Client: The target is a TraR/DksA family transcriptional regulator from Sphingomonadales: MADLAKAKELLDSQLAEMKARLEHIESDLAEPMDADSSERAAQMEDDESLEGQAAVVSRRITATQRALLRVEDGSYGECLECGADISEGRLNARPESVLCIACAQKG

The starting nanobody is: QVQLVESGGGLVQVGGSLRLSCVVSGSISRSSLMGWYRQAPGKRREMVADIDYYGSPEYAGSVKGRFTISRDNAKKTSYLQMNNVKPEDTGVYYCRLANSSSYWGQGTQVTVSS

This is the structural model for those sequences.
């Protein structure tokens, strides 16, 4: 059985960390573009890398938010596809998991 | 301030289709989750679908394959396309924007009739 208090604590901590990381990335993306063509080219490469990082962090935020909402509504720890319990080991390693291992492997 | 305005609810025949829209006024971050929830009489509110800023959706098992959520970030709008509707889809549908806190729409009634 999932320990909801522990899961909420882990998810809250994870969410705060990822949101802080996203804020940092968004601040870097907001810096003005250099007029120097060589500096502008380097900044465009950095911006593309930062956009990729923002996407990854945003997906982690989304998964964490979804898990917190499931804790609130009482469905945390149940596989979204089949309704079976998600193993405690799987939830401890990734508290944002929504599928049991069997359904995750189908997919 | 963030406000959510829903539209598209109404009466629909079993097997029919209906499209719900939710427009957000205010800023939307890359961390925002836009979603649709529903509540039938005598039941608790349940998640129907949600979608992140980058277009990654999640669906309740009961609507998977029949409903499609989408999002247009330029218009700050989410859409719920409801196809092949069933009597159990009847209820009040709420849109939600989740980021630092959650914002909810007023709800729109969807009634599936035979």
């Amino acid at each position: 059985m999932a320990d909801l208090a522990k899961a909420k604590e882990l998810l809250d901590s994870q969410l705060a960390e990822m949101k802080a990381r996203l804020e940092h990335i968004e601040s870097d993306l907001a810096e003005p573009m250099d007029a120097d063509s060589s500096e502008r080219a380097a900044q465009m490469e950095d911006d593309e890398s930062l956009e990729g990082q923002a996407a990854v962090v945003s997906r982690r935020i989304t998964a964490t938010q979804r898990a917190l909402l499931r804790v609130e509504d009482g469905s945390y720890g149940e596989c979204l596809e089949c309704g079976a319990d998600i193993s405690e080991g799987r939830l401890n390693a990734r508290p944002e998991s929504v599928l049991c291992i069997a359904c995750a492997q189908k997919g | 301030q963030v406000q959510l305005v829903e539209s598209g609810g109404g009466l629909v025949q079993v097997g029919g289709s209906l499209r719900l829209s939710c427009v957000v006024s205010g800023s939307i971050s890359r961390s925002s989750l836009m979603g649709w929830y529903r509540q039938a009489p005598g039941k608790r509110r349940e998640m129907v679908a949600d979608i992140d800023y980058y277009g990654s959706p999640e669906y309740a098992g009961s609507v998977k394959g029949r409903f499609t959520i989408s999002r247009d970030n330029a218009k700050k709008t989410s859409y719920l396309q409801m196809n092949n509707v069933k009597p159990e889809d009847t209820g009040v549908y709420y849109c939600r924007l989740a980021n630092s806190s959650s914002y909810w729409g007023q709800g729109t009634q969807v009634t599936v009739s035979s």

Consultant: All structures and binding outcomes here are computed predictions, not measurements.

Client: Numbering each chain sequentially, what does Pro57Ala + Asn99Ser do in the nanobody?

Consultant: It is predicted to be tolerated, with no gain, so the starting design remains the running best. Binder residue 57 only grazes target Arg66 either way. In CDR3, Ser99 replaces faint contacts to target Lys19 and Gln65 with a backbone hydrogen bond to Lys19.

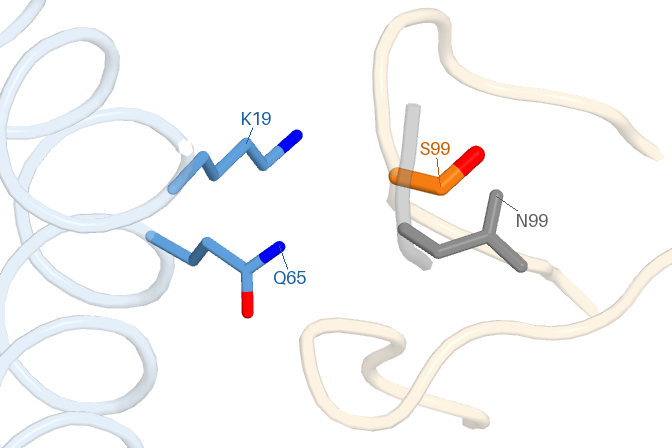
Asn99Ser beside target Lys19 and Gln65, with the old side chain gray, the new one orange and target residues blue. Throughout, dashed lines are the polar contacts of just the one model drawn; the discussion ignores those that don't recur across predictions.

Client: What about Arg30Ile + Ile51Ser?

Consultant: This variant is also predicted to be tolerated, and is not kept. Neither side chain at CDR1 position 30 holds a steady contact, and binder residue 51 still just brushes target Arg66.

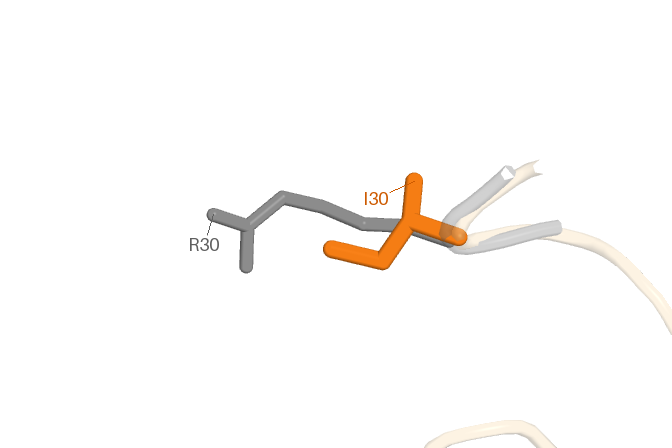
Arg30Ile, with the old binder overlaid on the new pose and no target residue near enough to draw.

Client: And Asp52Ser + Asn99Ser?

Consultant: Again it is predicted to be tolerated, leaving the running best unchanged. In CDR2, Ser52 rests against target Thr62 as aspartate does, suggesting that this contact needs no charge. Binder Ser99 only skims target Gln65, while binder Glu58 gains contact with target Val98.

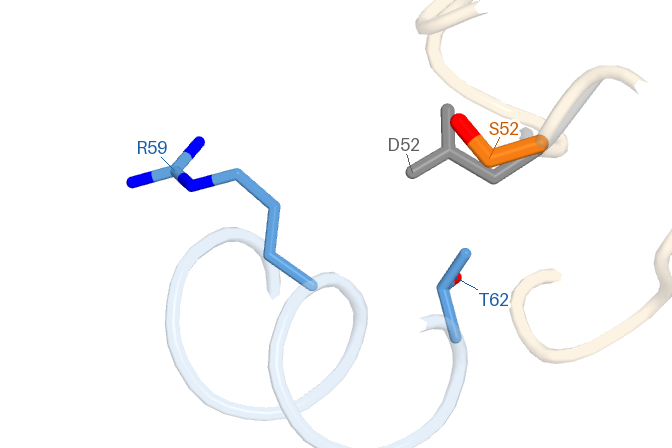
Asp52Ser with target Arg59 and Thr62.

Client: How does Ser31Gly + Asp52Glu + Tyr54Phe fare?

Consultant: It is predicted to be damaging. Of the three original residues, only Asp52 makes firm contact, with target Thr62. The variant has no reliable placement on the target, so contacts cannot tell us which change is responsible.

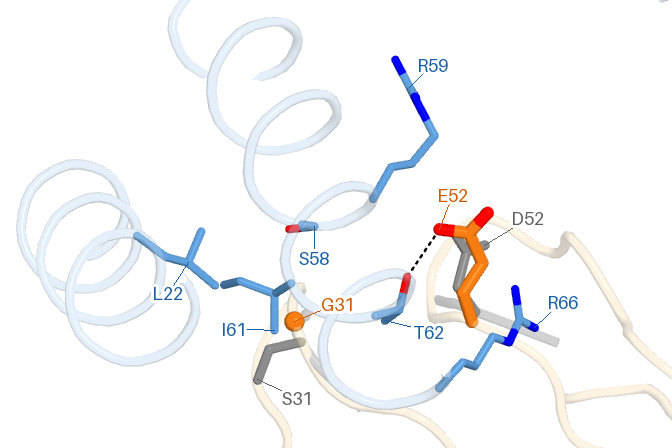
Asp52Glu and Ser31Gly with target Leu22, Ser58, Arg59, Ile61, Thr62 and Arg66.

Client: What happens with Asp50Pro + Ser100Asn?

Consultant: The pair is predicted to be damaging, and no dependable binding arrangement emerges. In the running best, CDR2 Asp50 forms a salt bridge with target Arg66, while binder Ser100 has no steady partner. Proline cannot supply that charge and may also distort the backbone.

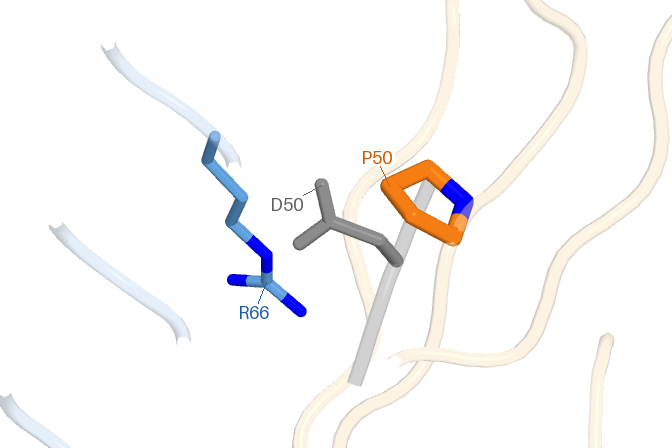
Asp50Pro with target Arg66.

Client: And Asp50Gly + Ser100Thr?

Consultant: That too is predicted to be damaging. Lacking a side chain, binder Gly50 loses both the packing and the salt bridge with target Arg66. Binder residue 100 still has no steady contact, making position 50 the likelier cause.

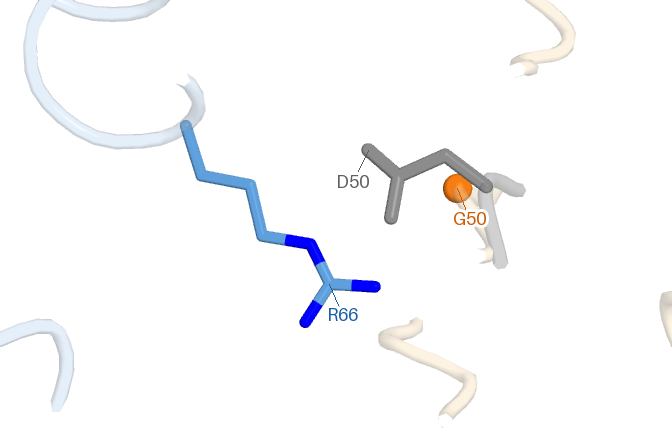
Asp50Gly with target Arg66.

Client: What about Glu58Val + Ser100Asp?

Consultant: This is predicted to be advantageous and becomes the running best. CDR2 Val58 still lies against target Arg66, but gives up glutamate's salt bridge there and its contact with target Leu80. Binder Ser56 also loses its backbone hydrogen bond to Arg66, and binder Asp100 only grazes target Lys19. However, binder Arg30 now meets target Leu22 and Ala54 and pairs with Glu26. Those gains may outweigh the losses, though neither change can be credited alone.

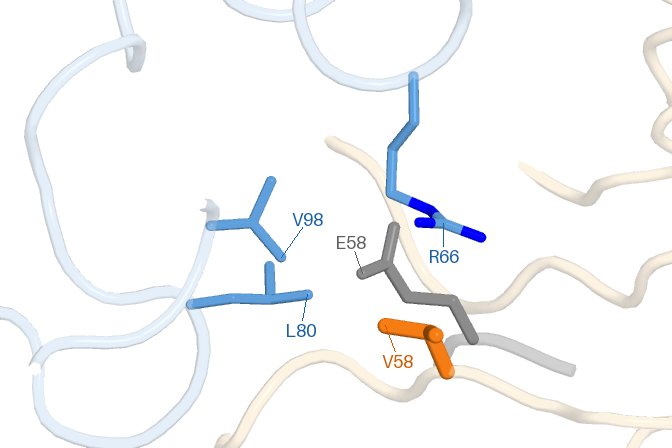
Glu58Val with target Arg66, Leu80 and Val98.

Client: From there, what does Arg30Lys + Asp52Thr do?

Consultant: It is predicted to be severely damaging. Binder Arg30 has salt bridges to target Glu26 and Glu51 and leans on Leu22 and Ala54; the shorter lysine keeps the charge but none of these interactions. Binder Thr52 still meets target Thr62. Binder Ser31 and Asp50 also lose packing, although Arg96 gains a salt bridge to target Glu72. Either change could contribute.

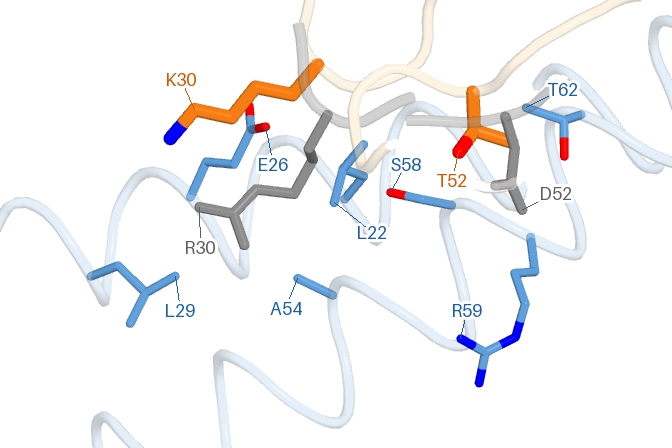
Arg30Lys and Asp52Thr with target residues including Leu22, Glu26, Ala54 and Thr62.

Client: And Leu33Phe + Tyr54Leu?

Consultant: This variant is predicted to be strongly damaging as well. In CDR1, Phe33 adds target Gln65 and Leu69 to leucine's contacts with Thr62 and Arg66. But binder residue 54 leaves target Ala55, and binder Arg30 loses target Leu22, Glu51 and Ala54. The larger ring may shift the binder at the expense of other contacts.

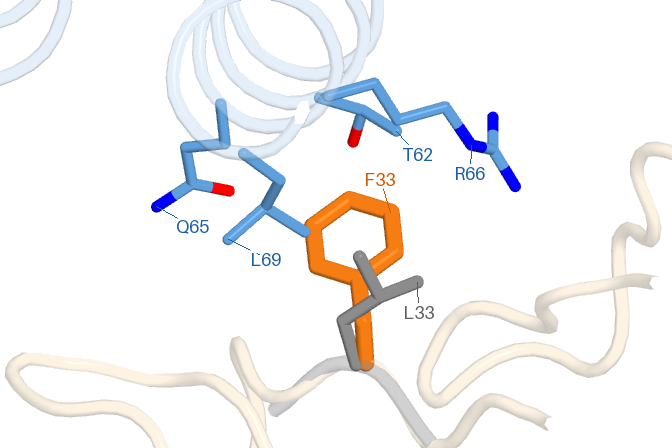
Leu33Phe with target Thr62, Gln65, Arg66 and Leu69, the old binder overlaid on the new pose.

Client: How about Arg30Phe + Ser32Ala?

Consultant: It is predicted to be damaging. Binder Phe30 lies against target Glu26 but cannot form arginine's salt bridges, a plausible cost beside acidic residues. Binder residue 32 stays marginal, and Ser31 loses target Ser58. New salt bridges from binder Arg96 and Asp100 to target Glu72 and Lys19, respectively, do not compensate.

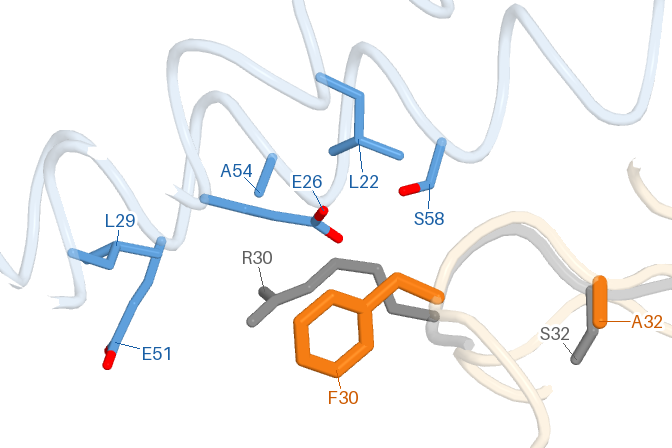
Arg30Phe and Ser32Ala with target residues including Leu22, Glu26, Glu51 and Ala54.

Client: What does Ser31Asn + Leu33Phe + Tyr59Arg give?

Consultant: Together they are predicted to be damaging. Binder Asn31 keeps target Ile61 but loses Ser58, and binder residue 59 stays at the edge of target Leu80. Phe33 again broadens its contacts while binder Arg30 loses target Leu22 and Ala54; binder Ala98 also leaves target Gln65. The repetition suggests that phenylalanine is too bulky here, though no variant isolates it.

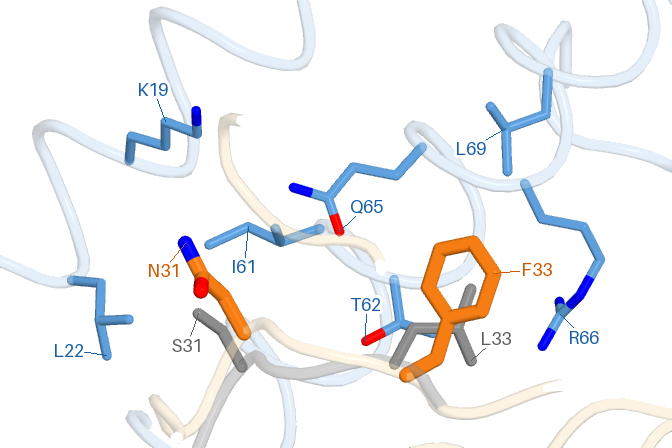
Ser31Asn and Leu33Phe with target residues including Ile61, Thr62, Gln65, Arg66 and Leu69.

Client: And Ser31Gln + Ala98Val + Ser102Asp?

Consultant: The combination is predicted to be advantageous, so all three changes enter the running best. The longer Gln31 contacts target Leu22 and Ile61, where serine meets Ser58 and Ile61. Binder Met47 and Tyr54 gain target Arg70 and Arg59, respectively, and binder Ser56 recovers its hydrogen bond to Arg66. These gains presumably outweigh drawbacks in CDR3: residue 98 loosens from target Gln65, Arg96 leaves target Leu69, and Asp102 sits near the like charge of target Glu72.

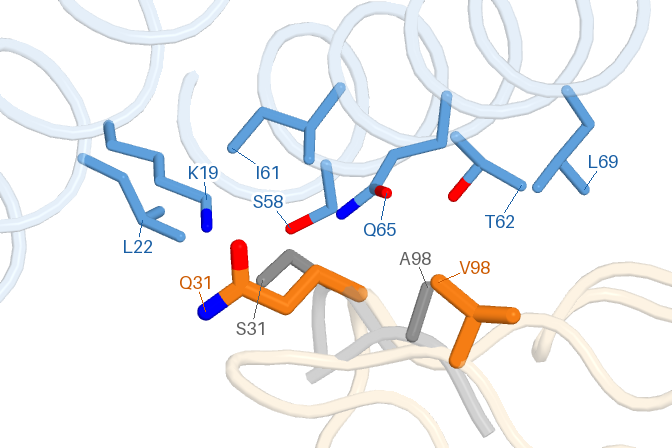
Ser31Gln and Ala98Val with target residues including Leu22, Ser58, Ile61, Gln65 and Leu69.

Client: What about Asp50Asn + Val98Leu?

Consultant: It is predicted to be severely damaging. Asparagine is about aspartate's size but neutral, so the salt bridge to target Arg66 becomes a hydrogen bond. Binder Leu98 settles against target Leu69, but framework Met47 loses target Arg70 and Leu80, and framework Gly61 loses its backbone hydrogen bond with Leu80. The missing charge is a likely cause, though Leu98 may contribute.

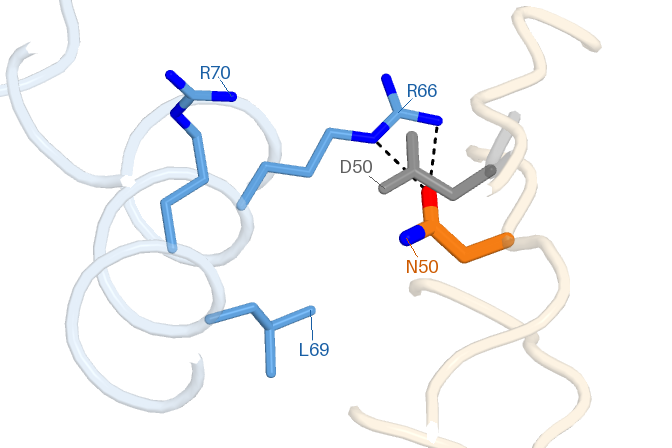
Asp50Asn with target Arg66, Leu69 and Arg70.

Client: And Asp50Arg + Tyr59Asp?

Consultant: This pair is predicted to be highly damaging, with no trustworthy placement on the target. Binder Tyr59 has only a glancing contact with target Leu80 to lose. Arg50, however, replaces the acidic partner of target Arg66 with a positive charge, which probably repels it.

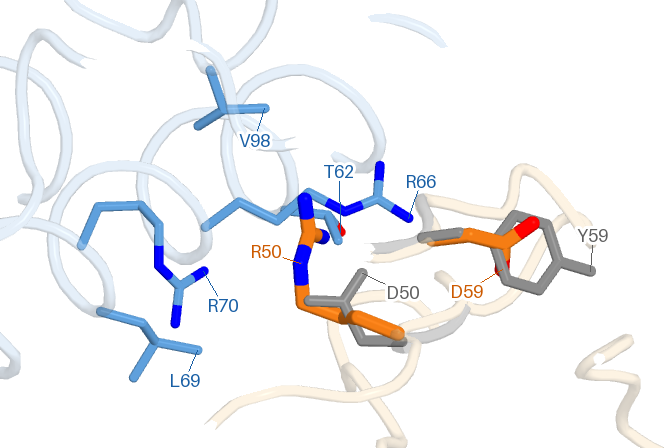
Asp50Arg and Tyr59Asp overlaid on the earlier design's pose, with target Thr62, Arg66, Leu69, Arg70 and Val98.

Client: How does Arg30Lys + Val58Leu fare?

Consultant: It is predicted to be advantageous and becomes the running best. Binder Leu58 keeps valine's contact with target Arg66 and reaches target Leu80, Val98 and Leu99, a hydrophobic patch suited to a longer nonpolar side chain. Binder Leu33 also gains target Gln65. Lys30 loses the salt bridge to target Glu51, but that is now arginine's only firm contact, so lysine may cost less than before.

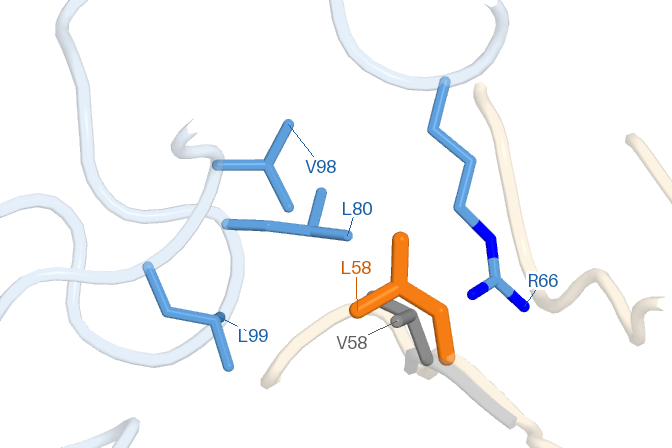
Val58Leu with target Arg66, Leu80, Val98 and Leu99.

Client: What about Asp50Ser + Tyr54Ser + Arg96Phe?

Consultant: That is predicted to be severely damaging, and no reliable complex emerges. It removes the charges that pair binder Asp50 with target Arg66 and binder Arg96 with target Glu72, plus the tyrosine ring lying on target Ala55, Ser58 and Arg59. Their separate costs are unknown.

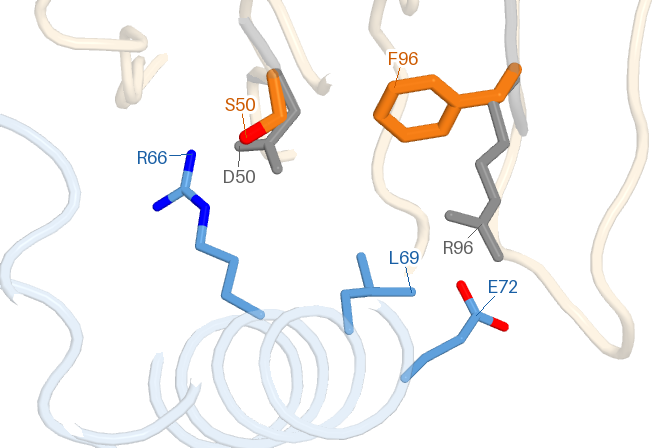
Asp50Ser and Arg96Phe overlaid on the earlier design's pose, with target Arg66, Leu69 and Glu72.

Client: Which design is best overall?

Consultant: The one carrying Arg30Lys + Ser31Gln + Glu58Leu + Ala98Val + Ser100Asp + Ser102Asp: QVQLVESGGGLVQVGGSLRLSCVVSGSISKQSLMGWYRQAPGKRREMVADIDYYGSPLYAGSVKGRFTISRDNAKKTSYLQMNNVKPEDTGVYYCRLVNDSDYWGQGTQVTVSS

It is predicted to be far better than the start, with moderate confidence in its modelled interface.

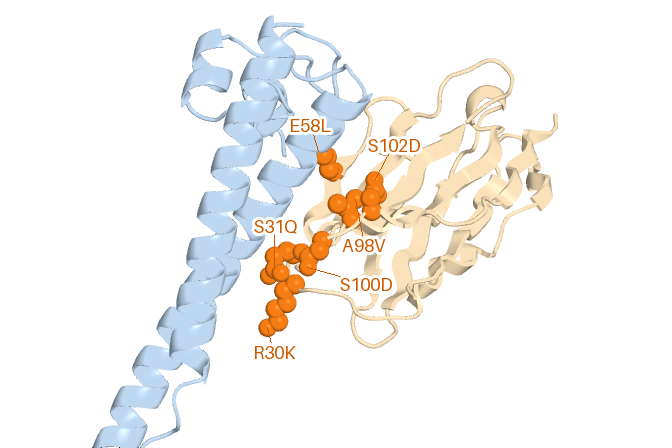
The whole final complex, with the target pale blue, the binder pale orange and side chains that differ from the start as orange spheres.

Client: So what does this target want from a binder?

Consultant: Above all, the predictions favor aspartate at binder position 50, paired with target Arg66. Every variant replacing it fares worse, although each also carries other changes. Around that pair, they favor binder Leu33 against target Thr62, Gln65 and Arg66, and binder Leu58 on the target's Leu80, Val98 and Leu99 patch.

Along the target's helices, the favored design has Gln31 reaching Leu22 and Ile61 and hydrogen bonding to Ser58, and Tyr54 covering Ala55, Ser58 and Arg59. A small polar residue at binder position 52 suits target Thr62. The framework helps too: Met47 meets target Arg70 and Leu80, and Gly61 bonds to Leu80's backbone. Binder Lys64 and Arg96 supply positive partners for target Glu81 and Glu72.

The predictions argue against a neutral or positive residue at binder position 50 and, less firmly, against phenylalanine at 33 or replacing Tyr54. They favor judging each change across the whole interface, since new contacts at one position can come with losses elsewhere.